Designing a minibinder for a tape measure chaperone

This site on the tape measure chaperone poses a mixed chemical problem: its helices present nonpolar side chains beside a loop rich in charges and backbone hydrogen-bonding groups. A binder that covers this surface displaces water from both kinds of chemistry.

Target sequence: MAKFKIKVGEKRPDFPLPIDFNTPDGKEATIVLIMKHVSQSDLNEMINRDEMTNLEFIKEMASGWELEDEFNDENIKWVAANYPAFVIAIPQTYIAALAGHRAKN

Starting binder, 77 residues: SKLEEVVELAKKKKSGGNLKVLSYTYSVIQEYRNGELTDISDEEAKELIKEIIEILESKKDKSPEVQFIISELKSLL

Here is the predicted structure of the unmutated complex.
């Protein structure tokens, strides 16, 4: 019997999503975001909005992170200003995770 | 080519900070750096990269992520 069971109609919980990126000095880094689960159709609607930015995506789709600092607008803007590669990586990482392409090794 | 797709996407979207513009452009930059754009010559790629830079610089969005992408594009020239 498989350990994981799907129940149709059950709302899915938030999940951790590792976001891999390179720092400005060329080092590999990871920040874990806590992401809300949405359907593929809801995701497509959101990312196709003309005014959707990476910051707005974070504000709508993330509920936290595993950094020691508080998850709030001020700190999110600071991270975006200092680590733009992290912010840019988020939508593609989320899309891949929703499609089941996250698994590595 | 994927660089031509970036040009068209950048022209289509009003803001250079649009999520799809930045995400796809960055993805294509990484493919170019890794030598994965095998359907285009280096000379053709650099002409398209210059065009993408001009399009993004012509837009009013000056957010840090837009400036980062412009800088990354310039590093390829």
């Amino acid at each position: 019997m498989a350990k994981f069971k799907i129940k149709v109609g059950e709302k899915r919980p938030d999940f951790p999503l590792p976001i891999d990126f390179n720092t400005p000095d060329g080092k590999e880094a990871t920040i874990v975001l806590i992401m809300k689960h949405v359907s593929q159709s809801d995701l497509n609607e959101m990312i196709n909005r003309d005014e959707m930015t990476n910051l707005e995506f974070i504000k709508e789709m993330a509920s936290g992170w595993e950094l020691e600092d508080e998850f709030n607008d001020e700190n999110i803007k600071w991270v975006a200003a200092n680590y733009p590669a992290f912010v840019i990586a988020i939508p593609q990482t989320y899309i891949a995770a929703l499609a089941g392409h996250r698994a590595k090794n | 080519s994927k660089l031509e797709e970036v040009v068209e996407l950048a022209k289509k979207k009003k803001s250079g900070g649009n999520l799809k513009v930045l995400s796809y452009t960055y993805s294509v930059i990484q493919e170019y750096r890794n030598g994965e754009l095998t359907d285009i010559s280096d000379e053709e790629a650099k002409e398209l990269i210059k065009e993408i830079i001009e399009i993004l610089e012509s837009k009013k969005d000056k957010s840090p992520e837009v400036q980062f992408i412009i800088s990354e594009l310039k590093s390829l020239l």

At the start, binder Lys13 and Asn18 reach from a loop to target Asp50. On the binder's second helix, Leu19 lies against target Ile47, Met52, Phe57 and Pro91, while the second and fourth helices both meet target Ile88.

All structures and binding effects here are computed estimates, untested by experiment. Each variant makes substitutions in the template, the best binder so far, and is compared with it.

1. Q: What does Asn18His do in the binder's loop? A: Predicted affinity increases, and the variant becomes the template. Asn18 hydrogen-bonds to the backbone of target Asp50. Histidine instead bonds to the target backbone at Ile47 and Arg49 and rests against target Asp50 and Met52. Its ring offers both polar atoms and a flat packing surface, which plausibly suits this loop.

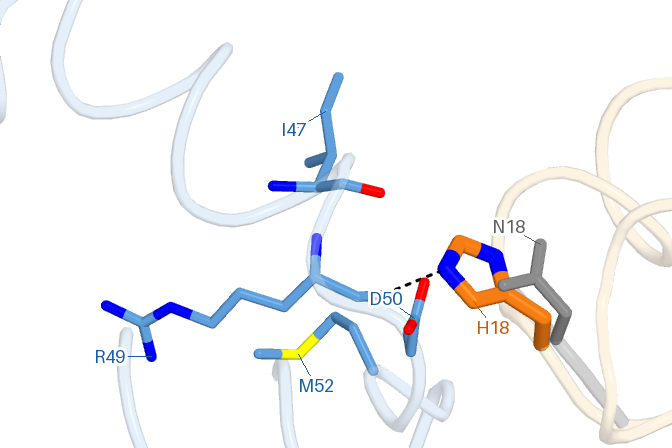
Asn18His, with the old side chain gray, the new one orange, and target Ile47, Arg49, Asp50 and Met52 blue. The close-ups each come from a single predicted structure, whose polar contacts are dashed; the text counts only contacts that most of the models share.

2. Q: How does His18Val fare at the same position? A: The modelled interaction gets weaker, so His18 stays. Valine touches target Asn48 and Asp50, but its side chain cannot form histidine's hydrogen bonds. Neighbouring binder Leu19 also loses its packing and backbone hydrogen bond with target Met52, so part of the cost may lie next door.

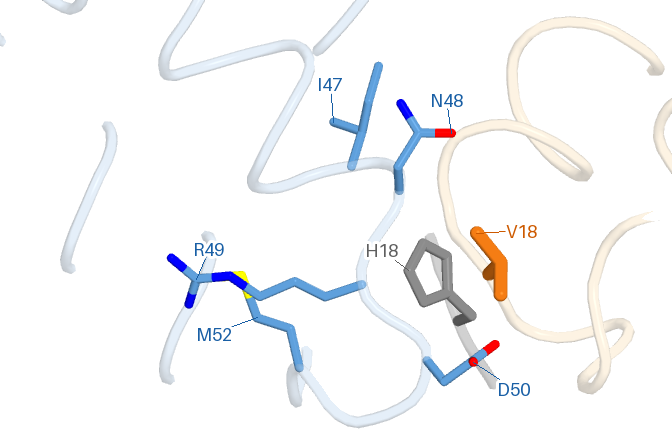
His18Val beside target Ile47, Asn48, Arg49, Asp50 and Met52.

3. Q: What follows from Leu22Phe/Glu65Met? A: The calculation strongly disfavors the pair. In the template, both binder residues lie against target Ile88, and Glu65 also meets target Val87. The variant has no reliably predicted binding position. Crowding by the phenyl ring is conceivable, but neither substitution is tested alone.

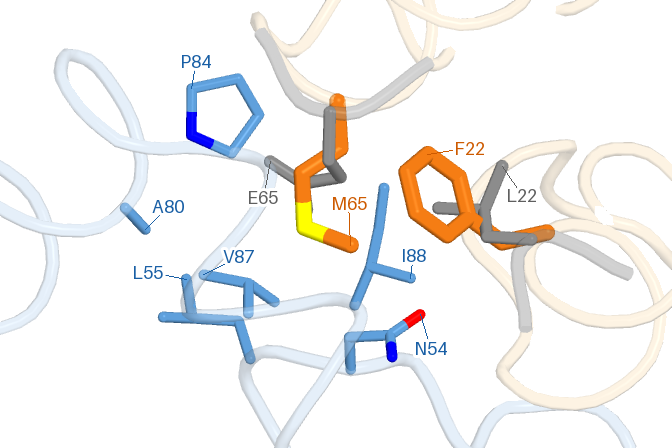
Leu22Phe/Glu65Met with target residues including Pro84, Val87 and Ile88.

4. Q: How does Leu19Phe/Leu22Val affect the second helix's fit? A: Predicted affinity decreases sharply. Phe19 keeps the backbone hydrogen bond to target Met52 but loses leucine's contacts with target Thr53 and Phe57, while Val22 still reaches target Ile88. A rigid ring may fit less closely than branched leucine, although the shorter residue at 22 could share the blame.

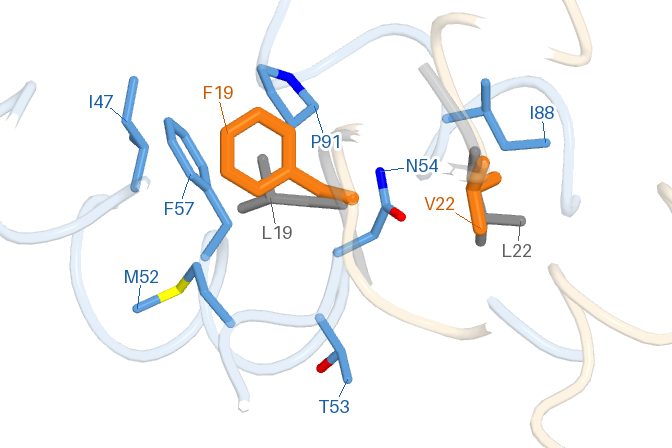
Leu19Phe/Leu22Val among target Ile47, Met52, Phe57, Ile88 and Pro91.

5. Q: What happens with Lys20Asp on that helix? A: The modelled interaction gets much weaker. Lysine hydrogen-bonds to target Asn48, whereas aspartate only grazes target Ile47, and binder Leu19 loses contact with target Asn54. The short carboxylate probably lacks the reach and hydrogen-bond donor that serve this position.

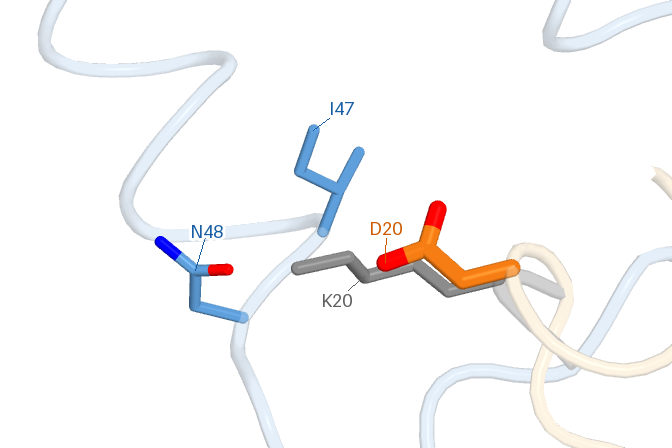
Lys20Asp next to target Ile47 and Asn48.

6. Q: What is the effect of His18Tyr/Pro64Tyr/Ile69Trp? A: By the model, this variant is far less likely to bind. It replaces the histidine that bonds to the target loop, along with fourth-helix residues that rest on target Ala81 and Ile88. Each replacement is larger, so overfilling is possible, but no dependable complex emerges to show the cause.

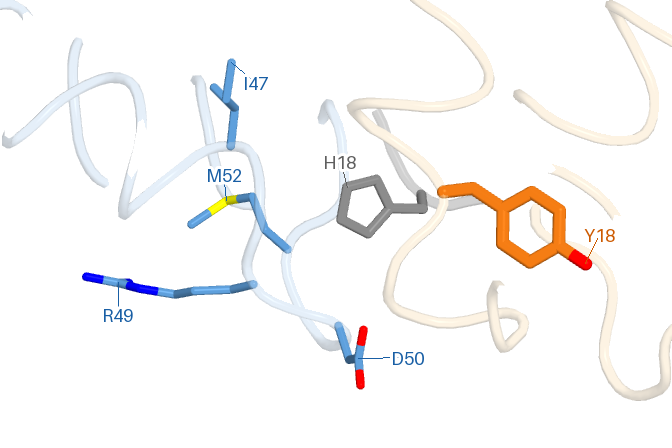
His18Tyr with target Ile47, Arg49, Asp50 and Met52.

7. Q: How do the substitutions in Leu19Phe/Lys20Asp behave together? A: The combination underperforms badly in silico. The template uses these positions for packing around target Met52 and a hydrogen bond to target Asn48. The new contacts cannot be assigned with confidence, but the result agrees with the cost of Lys20Asp alone.

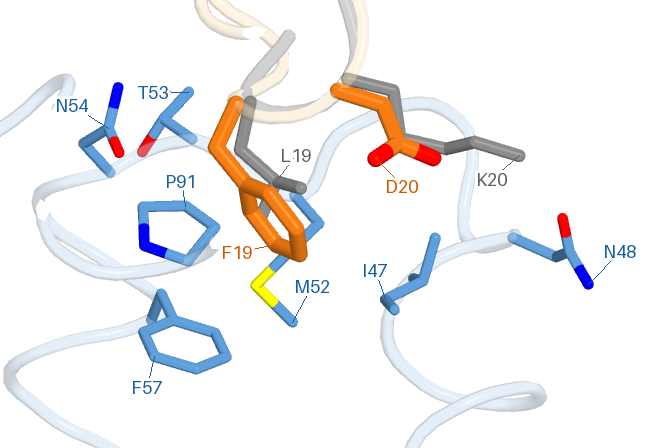
Leu19Phe/Lys20Asp near target Ile47, Asn48, Met52, Phe57 and Pro91.

8. Q: What comes of Gly17His/His18Trp/Pro64Tyr? A: Predicted affinity falls steeply, leaving Asn18His as the template. There, binder Gly17 skims target Met52, Thr53 and Asn54, His18 bonds to the target backbone, and Pro64 meets target Ala81. The model cannot place the variant reliably. Added bulk or the altered backbone preferences that come with replacing glycine and proline could be responsible.

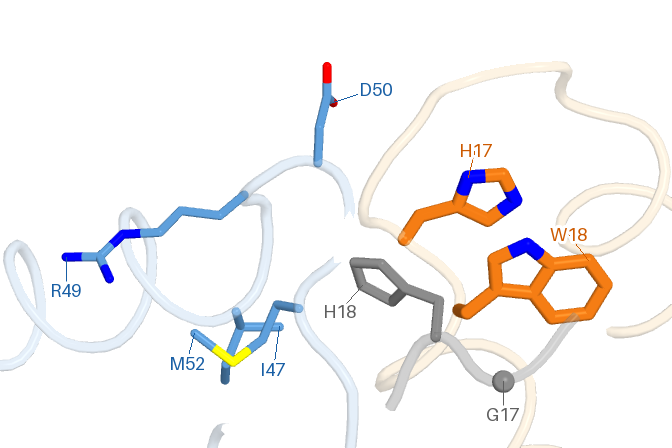
Gly17His/His18Trp beside target Ile47, Arg49, Asp50 and Met52.

9. Q: How does Ser15Arg/His18Asp/Ser23Thr compare with the template? A: It is favored by the calculation, and all three substitutions carry forward. Asp18 gives up histidine's contacts for a backbone-to-backbone hydrogen bond with target Met52. Thr23 lies against target Pro91, replacing serine's contacts with target Ile88 and Gln92, and position 15 has no stable partner before or after. Meanwhile, target Asp50 gains a salt bridge to binder Lys13, and its backbone hydrogen-bonds to binder Lys13 and Gly17. A reseated loop may explain the gain, but no single substitution can take the credit.

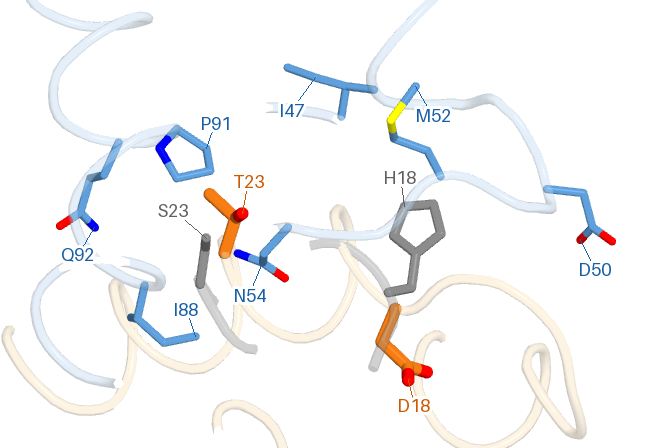
His18Asp/Ser23Thr with target Asp50, Met52, Ile88, Pro91 and Gln92.

10. Q: What does Tyr26Trp/Asp42Glu change? A: The modelled interaction gets stronger, making this the new template. Tryptophan, like tyrosine, rests on target Ile88, while position 42 on the third helix makes no lasting target contact in either form. Binder Arg15 now lies against target Glu51 and Thr53, although binder Lys13, Gly17 and Asp18 lose their hydrogen bonds to the target backbone. The broader indole may bury more nonpolar surface, but the contacts do not settle the cause.

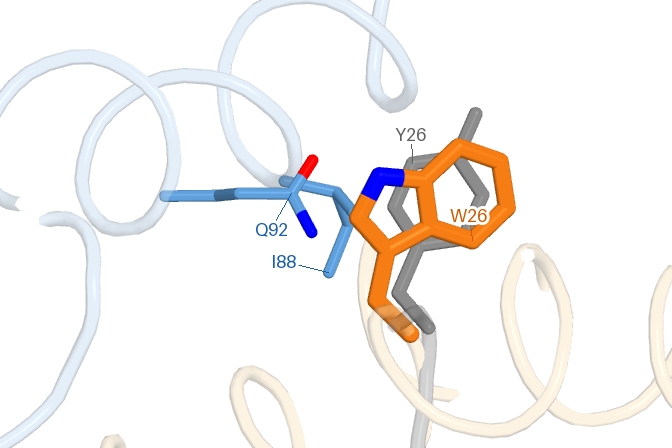
Tyr26Trp beside target Ile88 and Gln92.

11. Q: What results from Lys20Thr/Leu22Phe/Glu65Leu? A: Binding becomes much less likely, by the model. Template Lys20 engages target Ile47 and Asn48, and the other two positions touch target Ile88. No trustworthy arrangement is predicted for the variant. It echoes variant 3, but both alter positions 22 and 65 together, so their effects remain entangled.

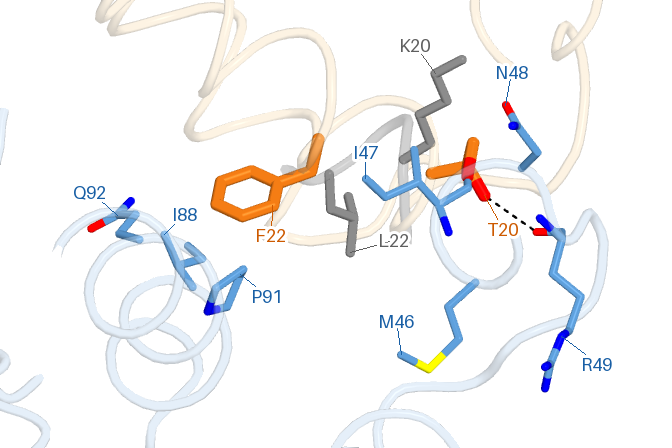
Lys20Thr/Leu22Phe near target Ile47, Asn48, Ile88, Pro91 and Gln92.

12. Q: How does Leu19Tyr/Asn34Ser/Ile69Val perform? A: It falls far behind the template in silico. Tyr19 loses leucine's contact with target Ile47 and its backbone hydrogen bond to target Met52. Val69 still touches target Ile88, and position 34 has no steady partner. Binder Arg15 also loses its packing, and binder Gln30 its hydrogen bond to target Gln92. As in variant 4, a ring at 19 is a plausible culprit, though it is not isolated.

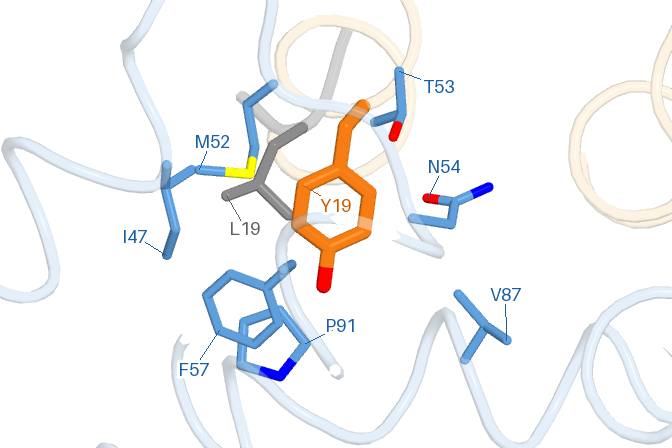
Leu19Tyr among target Ile47, Met52, Thr53, Asn54, Phe57 and Pro91.

13. Q: What does Leu19Ser do on its own? A: It brings a large decrease in predicted affinity. Serine keeps the packing and backbone bond with target Met52 and adds a hydrogen bond to target Asn54, but no longer reaches target Ile47, Thr53, Phe57 or Pro91. The new polar bond apparently cannot repay the loss of leucine's nonpolar burial.

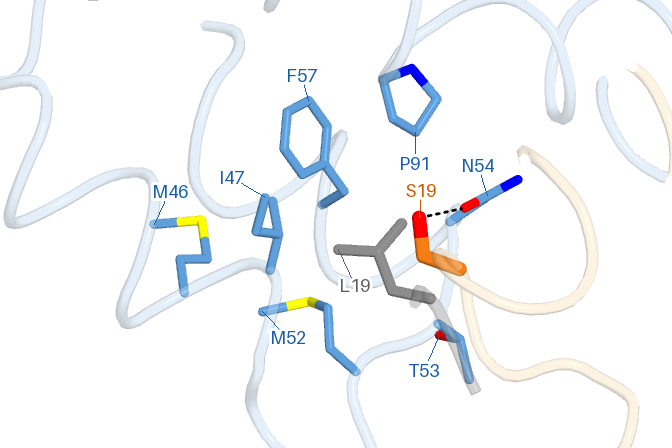
Leu19Ser with target Ile47, Met52, Asn54, Phe57 and Pro91.

14. Q: What is the outcome of Trp26Lys/Ser27Leu/Ile69Gln? A: The calculation disfavors it, and the template stands. Lys26 touches target Ile88 and Ala89 and hydrogen-bonds to target Gln92, which Leu27 meets more fully than serine does. Gln69, however, only brushes target Ile88, and binder Arg15 loses its packing as the loop's hydrogen bonds return. Thinner nonpolar cover over target Ile88 may outweigh the added contacts.

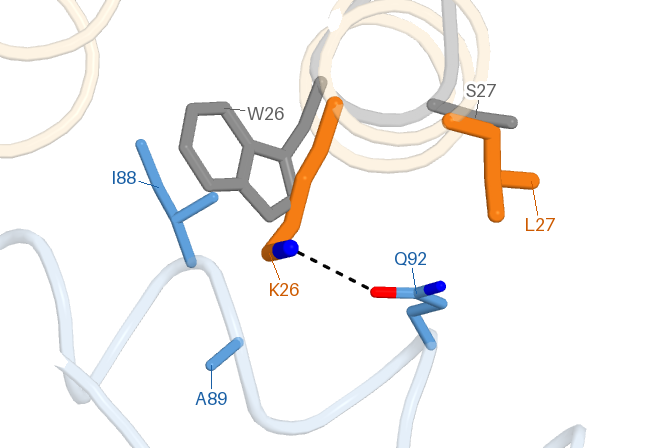
Trp26Lys/Ser27Leu beside target Ile88, Ala89 and Gln92.

15. Q: How does the interface respond to Arg15Glu/Thr23Ser/Trp26Tyr? A: The modelled interaction weakens greatly. Glu15 loses arginine's contacts with target Glu51 and Thr53, Ser23 merely skims target Pro91, and Tyr26 stays on target Ile88. The bond from binder Gln30 to target Gln92 also disappears. Repulsion from the acidic target loop and smaller packing surfaces could both contribute.

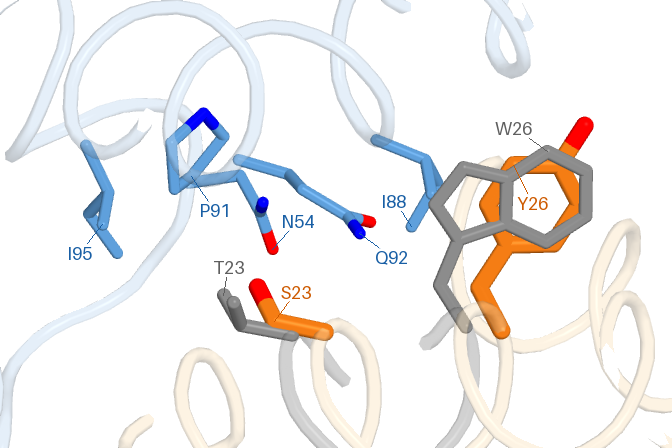
Thr23Ser/Trp26Tyr with target Asn54, Ile88, Pro91, Gln92 and Ile95.

16. Q: What does Ser27Asp/Asn34Lys/Phe68Tyr do? A: Predicted affinity is essentially unchanged, so the template is kept. Asp27 turns a glancing contact with target Gln92 into a hydrogen bond, and Lys34 finds no stable partner. Tyr68 covers target Pro84, Ala85 and Ile88 just as phenylalanine does. The new bond may only offset the cost of stripping water from a carboxylate.

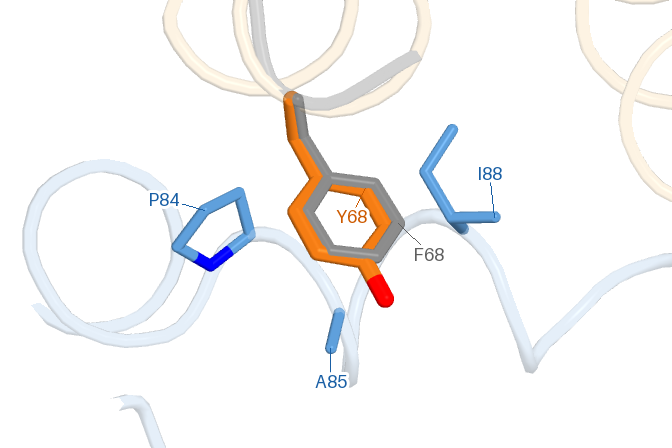
Phe68Tyr against target Pro84, Ala85 and Ile88.

The best design overall is variant 10, which carries Ser15Arg/Asn18Asp/Ser23Thr/Tyr26Trp/Asp42Glu relative to the start. The calculation strongly favors it over the starting binder and predicts its interface with confidence.

Final sequence: SKLEEVVELAKKKKRGGDLKVLTYTWSVIQEYRNGELTDISEEEAKELIKEIIEILESKKDKSPEVQFIISELKSLL

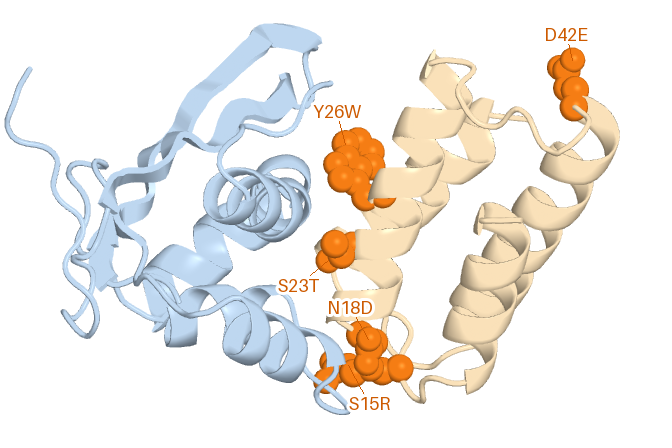
The final complex, with the target pale blue, the binder pale orange, and side chains that differ from the start as orange spheres.

The predictions favor a binder anchored by Leu19, whose branched, nonpolar side chain fits among target Ile47, Met52, Phe57 and Pro91 while its backbone bonds to target Met52. Beside it, they favor a long hydrogen-bond donor, Lys20, reaching target Asn48. A second patch forms around target Ile88 from binder Leu22, Trp26, Glu65, Phe68 and Ile69, with tyrosine apparently tolerated at 68. Binder Thr23 and Pro64 add compact contacts with target Pro91 and Ala81, respectively. Facing the acidic target loop, the favored design has basic residues at 13 and 15 and a polar one at 18, though Arg15, Asp18, Thr23 and Trp26 are supported only in combinations.

The clearest things to avoid, by the model, are serine at 19, aspartate at 20 and valine at 18. Combined substitutions also caution against aromatic rings at 19 or 22, added bulk at 17, 18 and 64, and more polar cover over target Ile88.